User: The target is the anti-sigma F factor antagonist from Bacillota: MEIDLKVIRNTLVVKISGELDLLVAEKLRREIDSKIQSQQVKNLVLNLEKVSFIDSSGLGVIIGRYKRMNAENGRMYIVGASPAVEKILIFSGINKLVPLYRSEQDIINI
The starting nanobody is: QVQLVESGGGLVQAGGSLRLSCAASGFTISDYDMHWYRQAPGKEREWVAAIIWIGGRPHYADSVKGRFTISRDNAKNTVYLQMNSLKPEDTAVYYCNVQRLIGYGDVEHYWGQGTQVTVSS

The predicted pose of the binder on its target:
Amino acid sequence: MEIDLKVIRNTLVVKISGELDLLVAEKLRREIDSKIQSQQVKNLVLNLEKVSFIDSSGLGVIIGRYKRMNAENGRMYIVGASPAVEKILIFSGINKLVPLYRSEQDIINI
Amino acid sequence: QVQLVESGGGLVQAGGSLRLSCAASGFTISDYDMHWYRQAPGKEREWVAAIIWIGGRPHYADSVKGRFTISRDNAKNTVYLQMNSLKPEDTAVYYCNVQRLIGYGDVEHYWGQGTQVTVSS
């Protein structure tokens, strides 16, 4: 269970490994919000390539961070979701709020 | 009132089996993600197993894969954890947890009180 955060210019890239469950979601929320408060973050990228599954708590964090970025006139992106995770994101409606890409390099206008 | 009540814990010899139950009242489990967590003395709580409401496929931590089986019985509003080939390292308080996304990013959470599992060598 690992979270890696990296800020490059105005983009915060967050890479998550393992299960995006309740415990990881709480840590993820705190760490992302800390970076947003301390830096000028205009783009938030969640890299899910090493995420094995995501539950309701993980979805809640994604939606909550989307709302925060949107309220601050920033943008949010998701990259690298496996087919199983992507199905969950689509069924939950997250794909209607946050664009999904295969990789960080595929993101348009970042 | 919403409750989760775990039962089935106890003392068992290494190599033995136990079946934990988590009975829910005040809500219907079929719409929820169902989890088992555990906490050993002096350690942080760790995830053990889950059934996600979408798809229903069970997921397991590597440390229990092949030995533990999570299941649910919607008619009894109950989640189970069948624990086989128990090891002393499985000694912990086991907690049932349920979650549901309810809108605008809010998540409804409930925890049980926990049931003790002790595996003697």
Where does it sit on the target?

Reply: With each chain numbered sequentially, not by an antibody scheme, the site centers on target F53, D55, S56 and S57. The binder's CDR1 and CDR3 hydrogen-bond to that aspartate and the serines, CDR2 covers target F53, I88 and F91, and the framework meets target D21, L22 and L23. CDR3 also runs along the target helix toward K67. All structures and outcomes here are computed predictions, with nothing measured in a lab. Each step is compared with the parent, the best design so far.

User: What does R100K+G105P do?

Reply: In CDR3, R100 grazes target S56, and G105 lightly brushes target G60, I63 and K67. The variant scores far below the parent and has no reliable placement on the target. Proline may forbid a backbone shape that glycine allows, but the lysine could also be responsible.

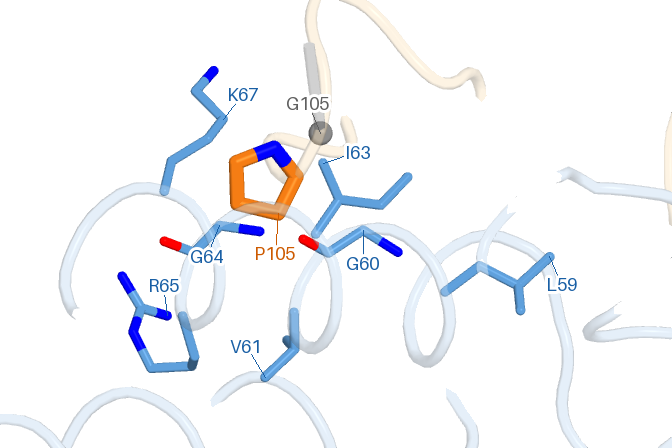
G105P overlaid on the parent's pose near target G60, I63 and K67, with the old side chain gray, the new one orange and target residues blue. Only one of the repeated predictions is pictured each time, with dashes for its possible hydrogen bonds; a bond that most other predictions lack is treated as absent in the text.

User: And I54V+G105Y?

Reply: I54 in CDR2 rests on target I88 and F91, while binder G105 skims the helix. Predicted binding is reduced. Binder V54 reaches only target F91, and although Y105 lies against target I63 and K67, binder L101 loses its backbone hydrogen bond to target S56. The added packing apparently fails to offset those losses.

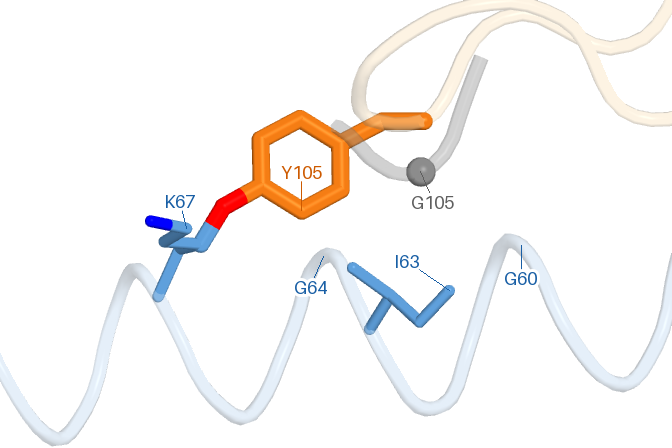
G105Y beside target G60, I63, G64 and K67.

User: What about Q99N+Y104G?

Reply: In CDR3, Q99 hydrogen-bonds to target D55 and S57, including the serine's backbone, and Y104 uses its own backbone to bond to target K67. This pair scores above the parent and is carried forward. N99 keeps the bonds to both side chains, and G104 keeps the backbone bond. Framework Y37 and R45 gain packing on target D21 and L23, while binder L101 and V107 lose contacts with target S56. A shorter amide may seat the nanobody more closely, though neither mutation is tested alone.

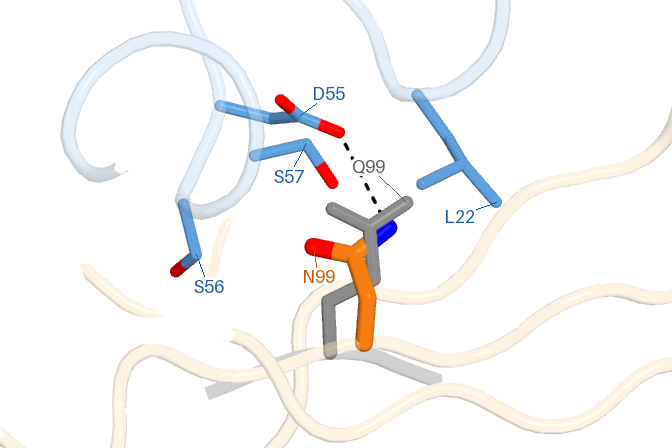
Q99N among target L22, D55, S56 and S57.

User: How does R100Y+L101P fare?

Reply: Binder R100 is at the edge of target S56, and L101 leans on target I63. The pair is computed to be highly unfavorable, yielding no trustworthy complex. Proline removes both the leucine side chain and a backbone NH, which could unsettle CDR3, as could the neighboring ring.

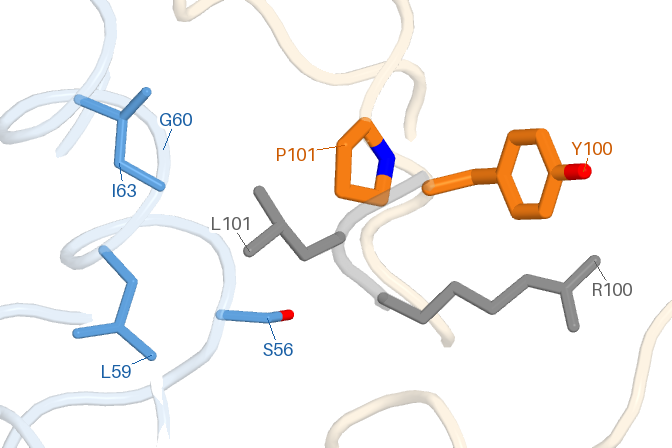
R100Y+L101P near target S56, L59, G60 and I63.

User: What happens with D33N+A50N?

Reply: D33 in CDR1 hydrogen-bonds to the side chain and backbone of target S56, despite lying against the like-charged target D55. A50 in CDR2 touches target F53. The predicted effect is strongly negative, and the binding geometry becomes uncertain. Any relief of repulsion may be outweighed by a weaker hydrogen-bond acceptor at 33, or by a polar group crowding the phenylalanine.

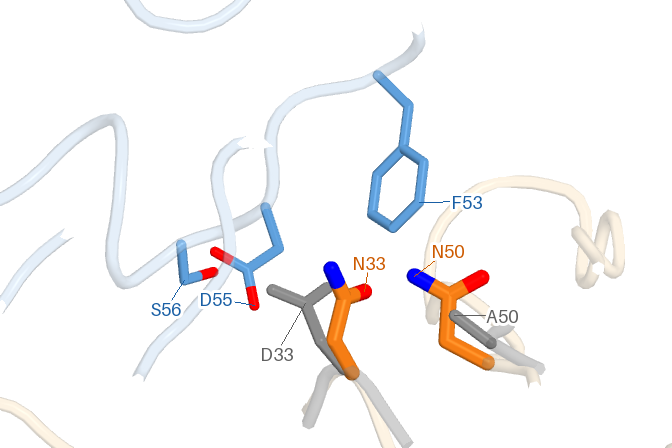
D33N+A50N superimposed on the parent's pose, with target F53, D55 and S56.

User: And N99H on its own?

Reply: Binder N99 hydrogen-bonds to target D55 and S57. Histidine is predicted to impair binding. It touches both residues but bonds only to the aspartate, and binder G104 loses its bond to target K67. The ring probably fits this polar spot less well than a small amide.

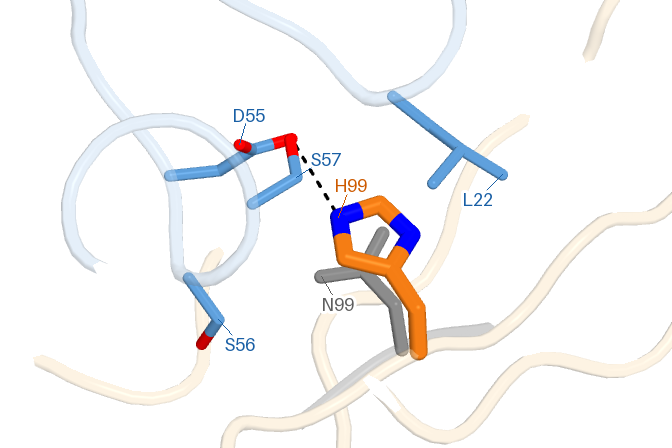
N99H next to target L22, D55, S56 and S57.

User: What comes of D33P+R100K?

Reply: Both binder residues meet target S56, D33 through hydrogen bonds and R100 only faintly. Predicted binding is sharply reduced, with no dependable pose. Proline cannot reproduce the aspartate's bonds, a plausible cause, although R100K is not separated from it.

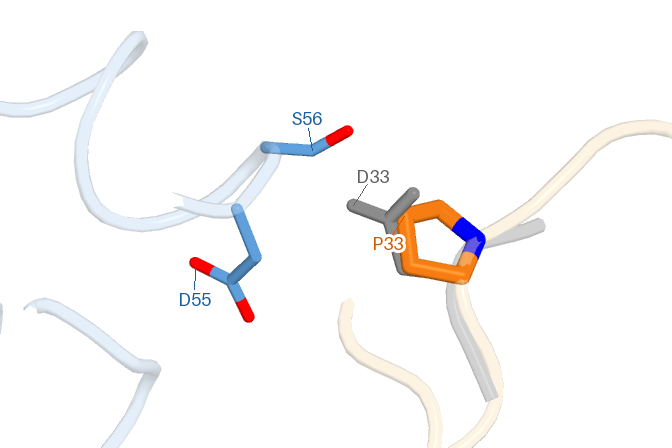
D33P laid onto the parent's pose by target D55 and S56.

User: How about M34L+I102L?

Reply: Neither M34 in CDR1 nor I102 in CDR3 has lasting contact with the target. The step is computed to be favorable, so both leucines join the parent. They also stay off the interface, but binder L101 regains its backbone bond to target S56. That suggests an indirect effect on loop shape from either mutation or both.

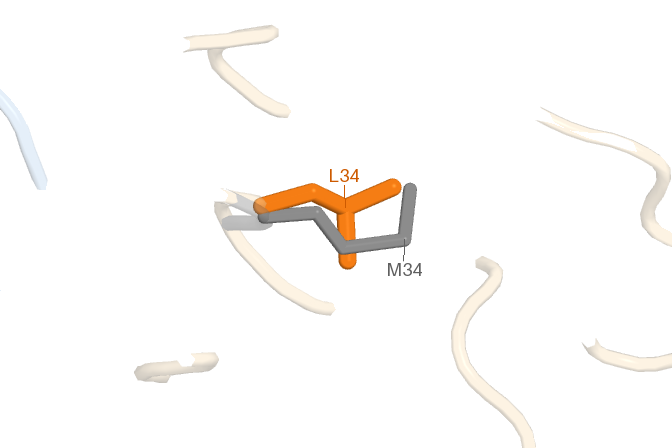
M34L, with no target residue near enough to draw.

User: What does G103E do?

Reply: G103 in CDR3 makes no persistent target contact. Predicted binding is essentially unchanged, and the parent stays. The glutamate finds no partner either, so it may face solvent. Binder N99 loses its bond to target S57 without evident cost.

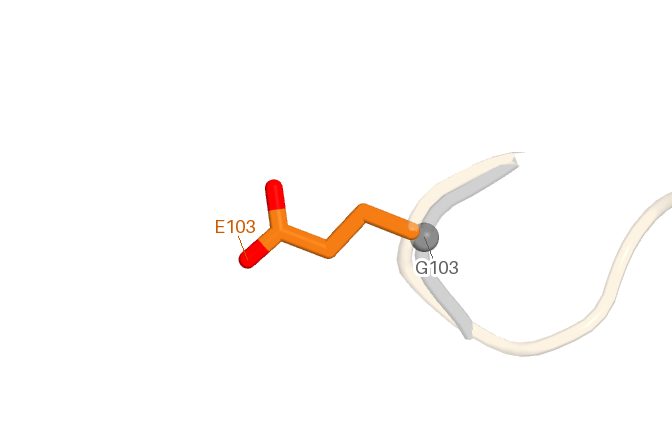
G103E, with no target residue in drawing range.

User: And R100I+V107Y?

Reply: In CDR3, R100 just reaches target S56, and V107 sits against target S57. This variant falls far below the parent in score and cannot be placed with confidence. Tyrosine may be too large for the valine's space, or the arginine may support the loop's shape.

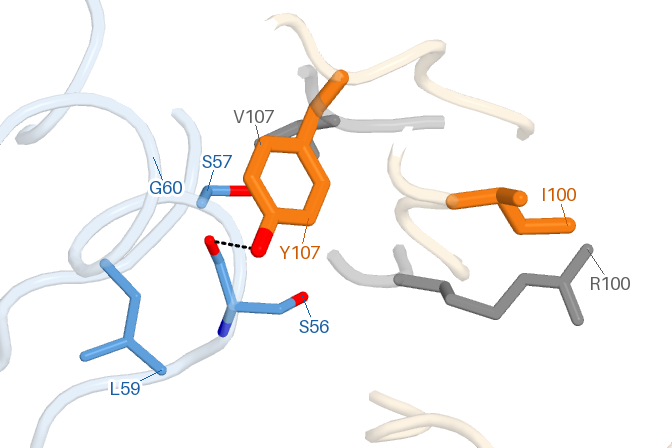
R100I+V107Y near target S56, S57, L59 and G60.

User: What is the effect of D33Y+N97G?

Reply: Binder D33 bonds to target S56, while N97 at the base of CDR3 grazes target L22. The pair is predicted to impair binding severely. Y33 presses on target D55 and S56 without the hydrogen bonds, and G97 has no stable contact. Binder N99 and R100 pick up bonds to target S56, but binder L101 loses its own, and N99 lets go of target S57. The bulky ring may be rearranging the polar network, with glycine possibly loosening the loop.

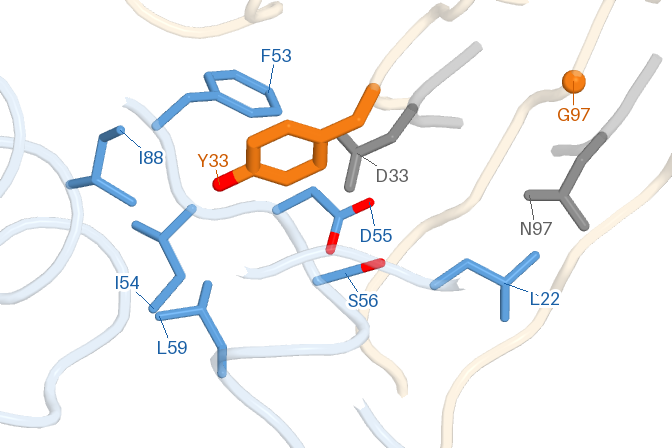
D33Y+N97G with target L22, F53, D55 and S56.

User: What about D33R+L101Y?

Reply: Binder D33 and the L101 backbone both bond to target S56, and the leucine also nestles against target L59 and I63. The computed effect is very unfavorable, leaving no credible pose. Arginine might seem a good partner for target D55, but it gives up the acceptor that target S56 uses, and both replacements add bulk that may not fit.

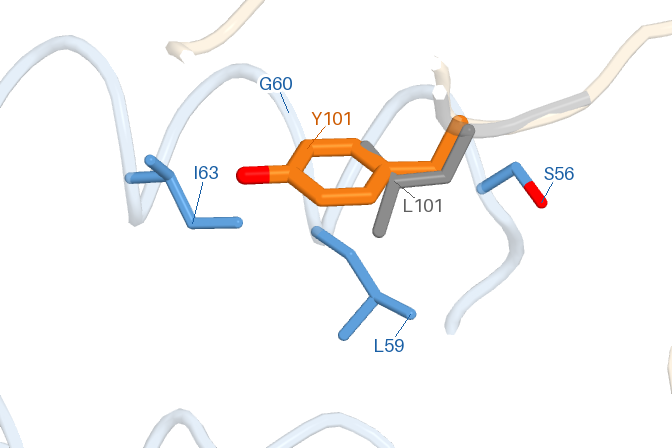
L101Y overlaid on the parent's pose near target S56, L59 and I63.

User: How does A50P+G104M turn out?

Reply: Binder A50 contacts target F53, and the G104 backbone bonds to target K67. The variant scores far below the parent. Both interactions survive, and M104 even adds packing on the lysine, so the contacts do not explain the drop. Proline might strain the strand leading into CDR2.

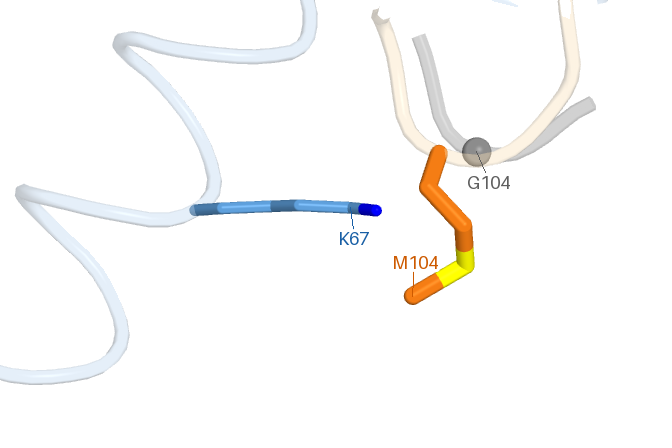
G104M beside target K67.

User: And D33P+G104Y?

Reply: Binder D33 holds target S56, and G104 bonds to target K67. Predicted binding is greatly reduced, and no convincing complex emerges. Since the starting design accommodates Y104, proline at 33 is the likelier cause, though the surrounding sequence now differs.

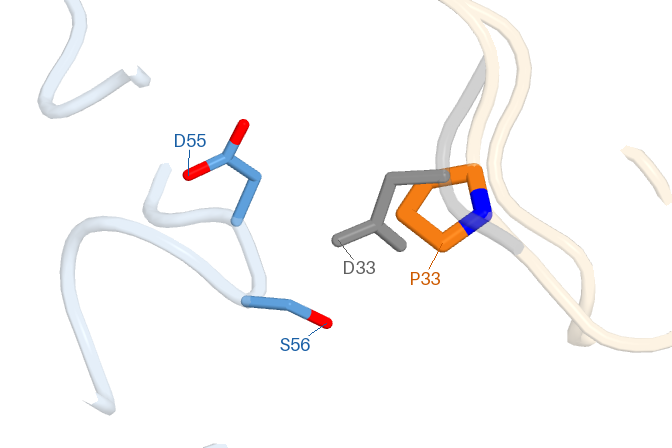
D33P superimposed on the parent's pose at target D55 and S56.

User: What happens with P58T?

Reply: P58 in CDR2 has no sustained contact with the target. Predicted binding is improved, and T58 is carried forward. The threonine makes no regular contact either. Elsewhere, binder V107 gains packing on target S56, and binder N99 loses its bond to target S57. These shifts do not clearly explain the gain, but removing proline may let CDR2 settle more comfortably.

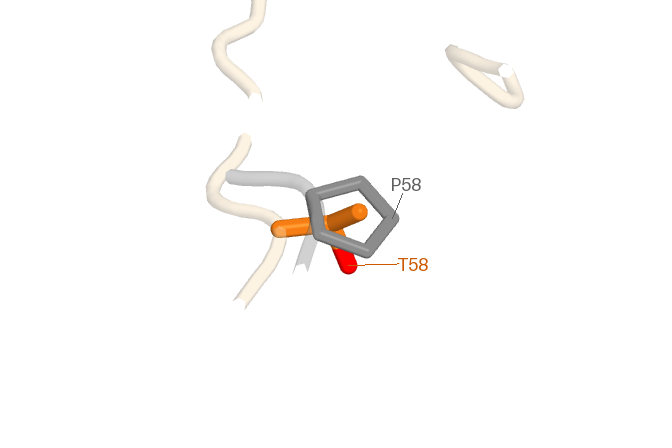
P58T, with no target residue close enough to show.

User: How about D33N+G105S?

Reply: Binder D33 bonds to target S56, and G105 brushes target G60 and I63. The predicted effect is heavily negative, with the pose left unresolved. Asparagine may be a poorer acceptor than aspartate, while even serine could disturb a turn built around glycine.

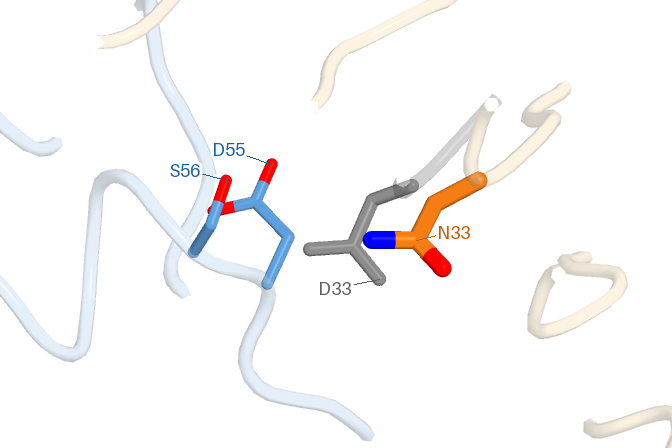
D33N by target D55 and S56.

User: What does N99R+G104L do?

Reply: Binder N99 now bonds to target D55 and the S56 backbone, and binder G104 to target K67. The pair is computed to be strongly unfavorable. R99 forms a salt bridge with target D55, bonds to target S57 and touches target L22, while L104 keeps the backbone bond. However, binder H35 and I52 stop packing against target D55, and binder V107 leaves target S56. The long arginine may gain its contacts by displacing its neighbors, though the leucine could contribute.

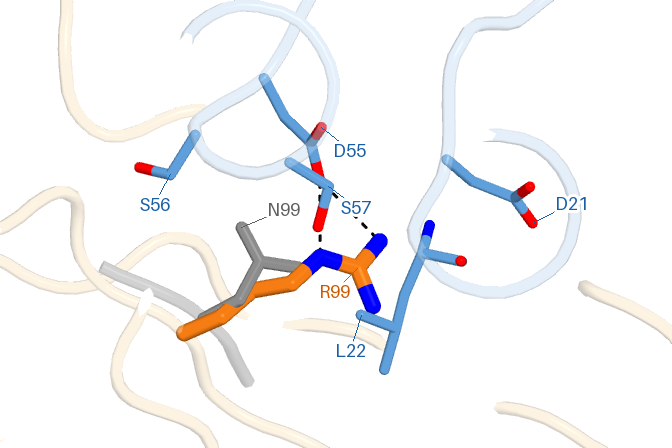
N99R among target D21, L22, D55, S56 and S57.

User: And N99L+G105S?

Reply: Binder N99 bonds to target D55 and S56, while G105 lies lightly against the helix. The variant scores far below the parent and lacks a reliable pose. Leucine is close to asparagine in size, but its side chain cannot hydrogen-bond, which may leave the target aspartate short of a partner. The serine's share is unknown.

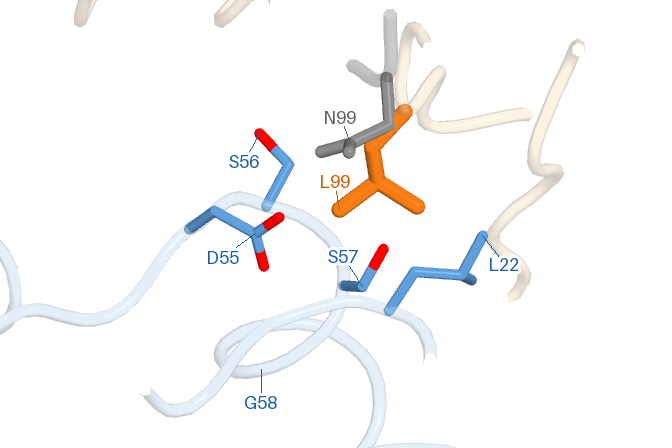
N99L laid onto the parent's pose near target L22, D55, S56 and S57.

User: Which design is best overall?

Reply: It carries M34L+P58T+Q99N+I102L+Y104G, scores far above the start and has a confidently predicted interface: QVQLVESGGGLVQAGGSLRLSCAASGFTISDYDLHWYRQAPGKEREWVAAIIWIGGRTHYADSVKGRFTISRDNAKNTVYLQMNSLKPEDTAVYYCNVNRLLGGGDVEHYWGQGTQVTVSS

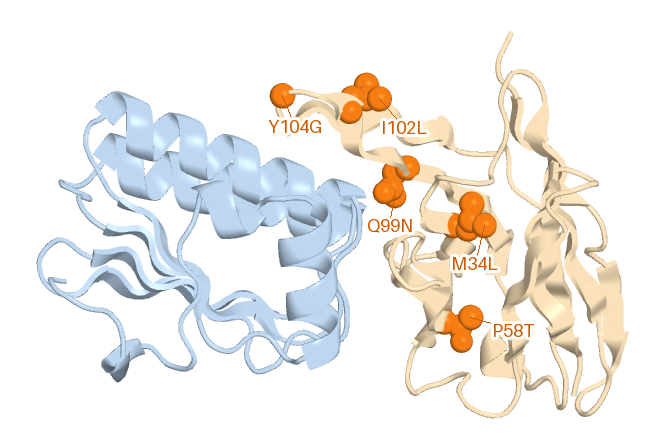
The final complex, with the target pale blue, the binder pale orange and side chains that differ from the start as orange spheres.

User: What does this target want from a binder?

Reply: The predictions favor a compact polar center around target D55 and S56, supplied by binder D33, H35, N99 and the L101 backbone. Aromatic and nonpolar packing surrounds it. Binder W47, A50, I52 and H59 cover target F53, binder W53 and I54 cover the target's I88 and F91 patch, and binder L101 meets target L59 and I63. Framework Y37 bonds to target D21, binder H109 and W111 rest on target L22, and target K67 is held by the backbone of binder G104.

The predictions disfavor larger or nonpolar replacements for binder N99. Every variant that replaces binder D33, R100 or G105, or introduces proline, also scores lower, although each carries a second mutation that may share the blame. The computed gains come with trimmed side chains and modest changes just outside the interface, so the favored approach is to preserve the central hydrogen bonds and adjust the loops that present them.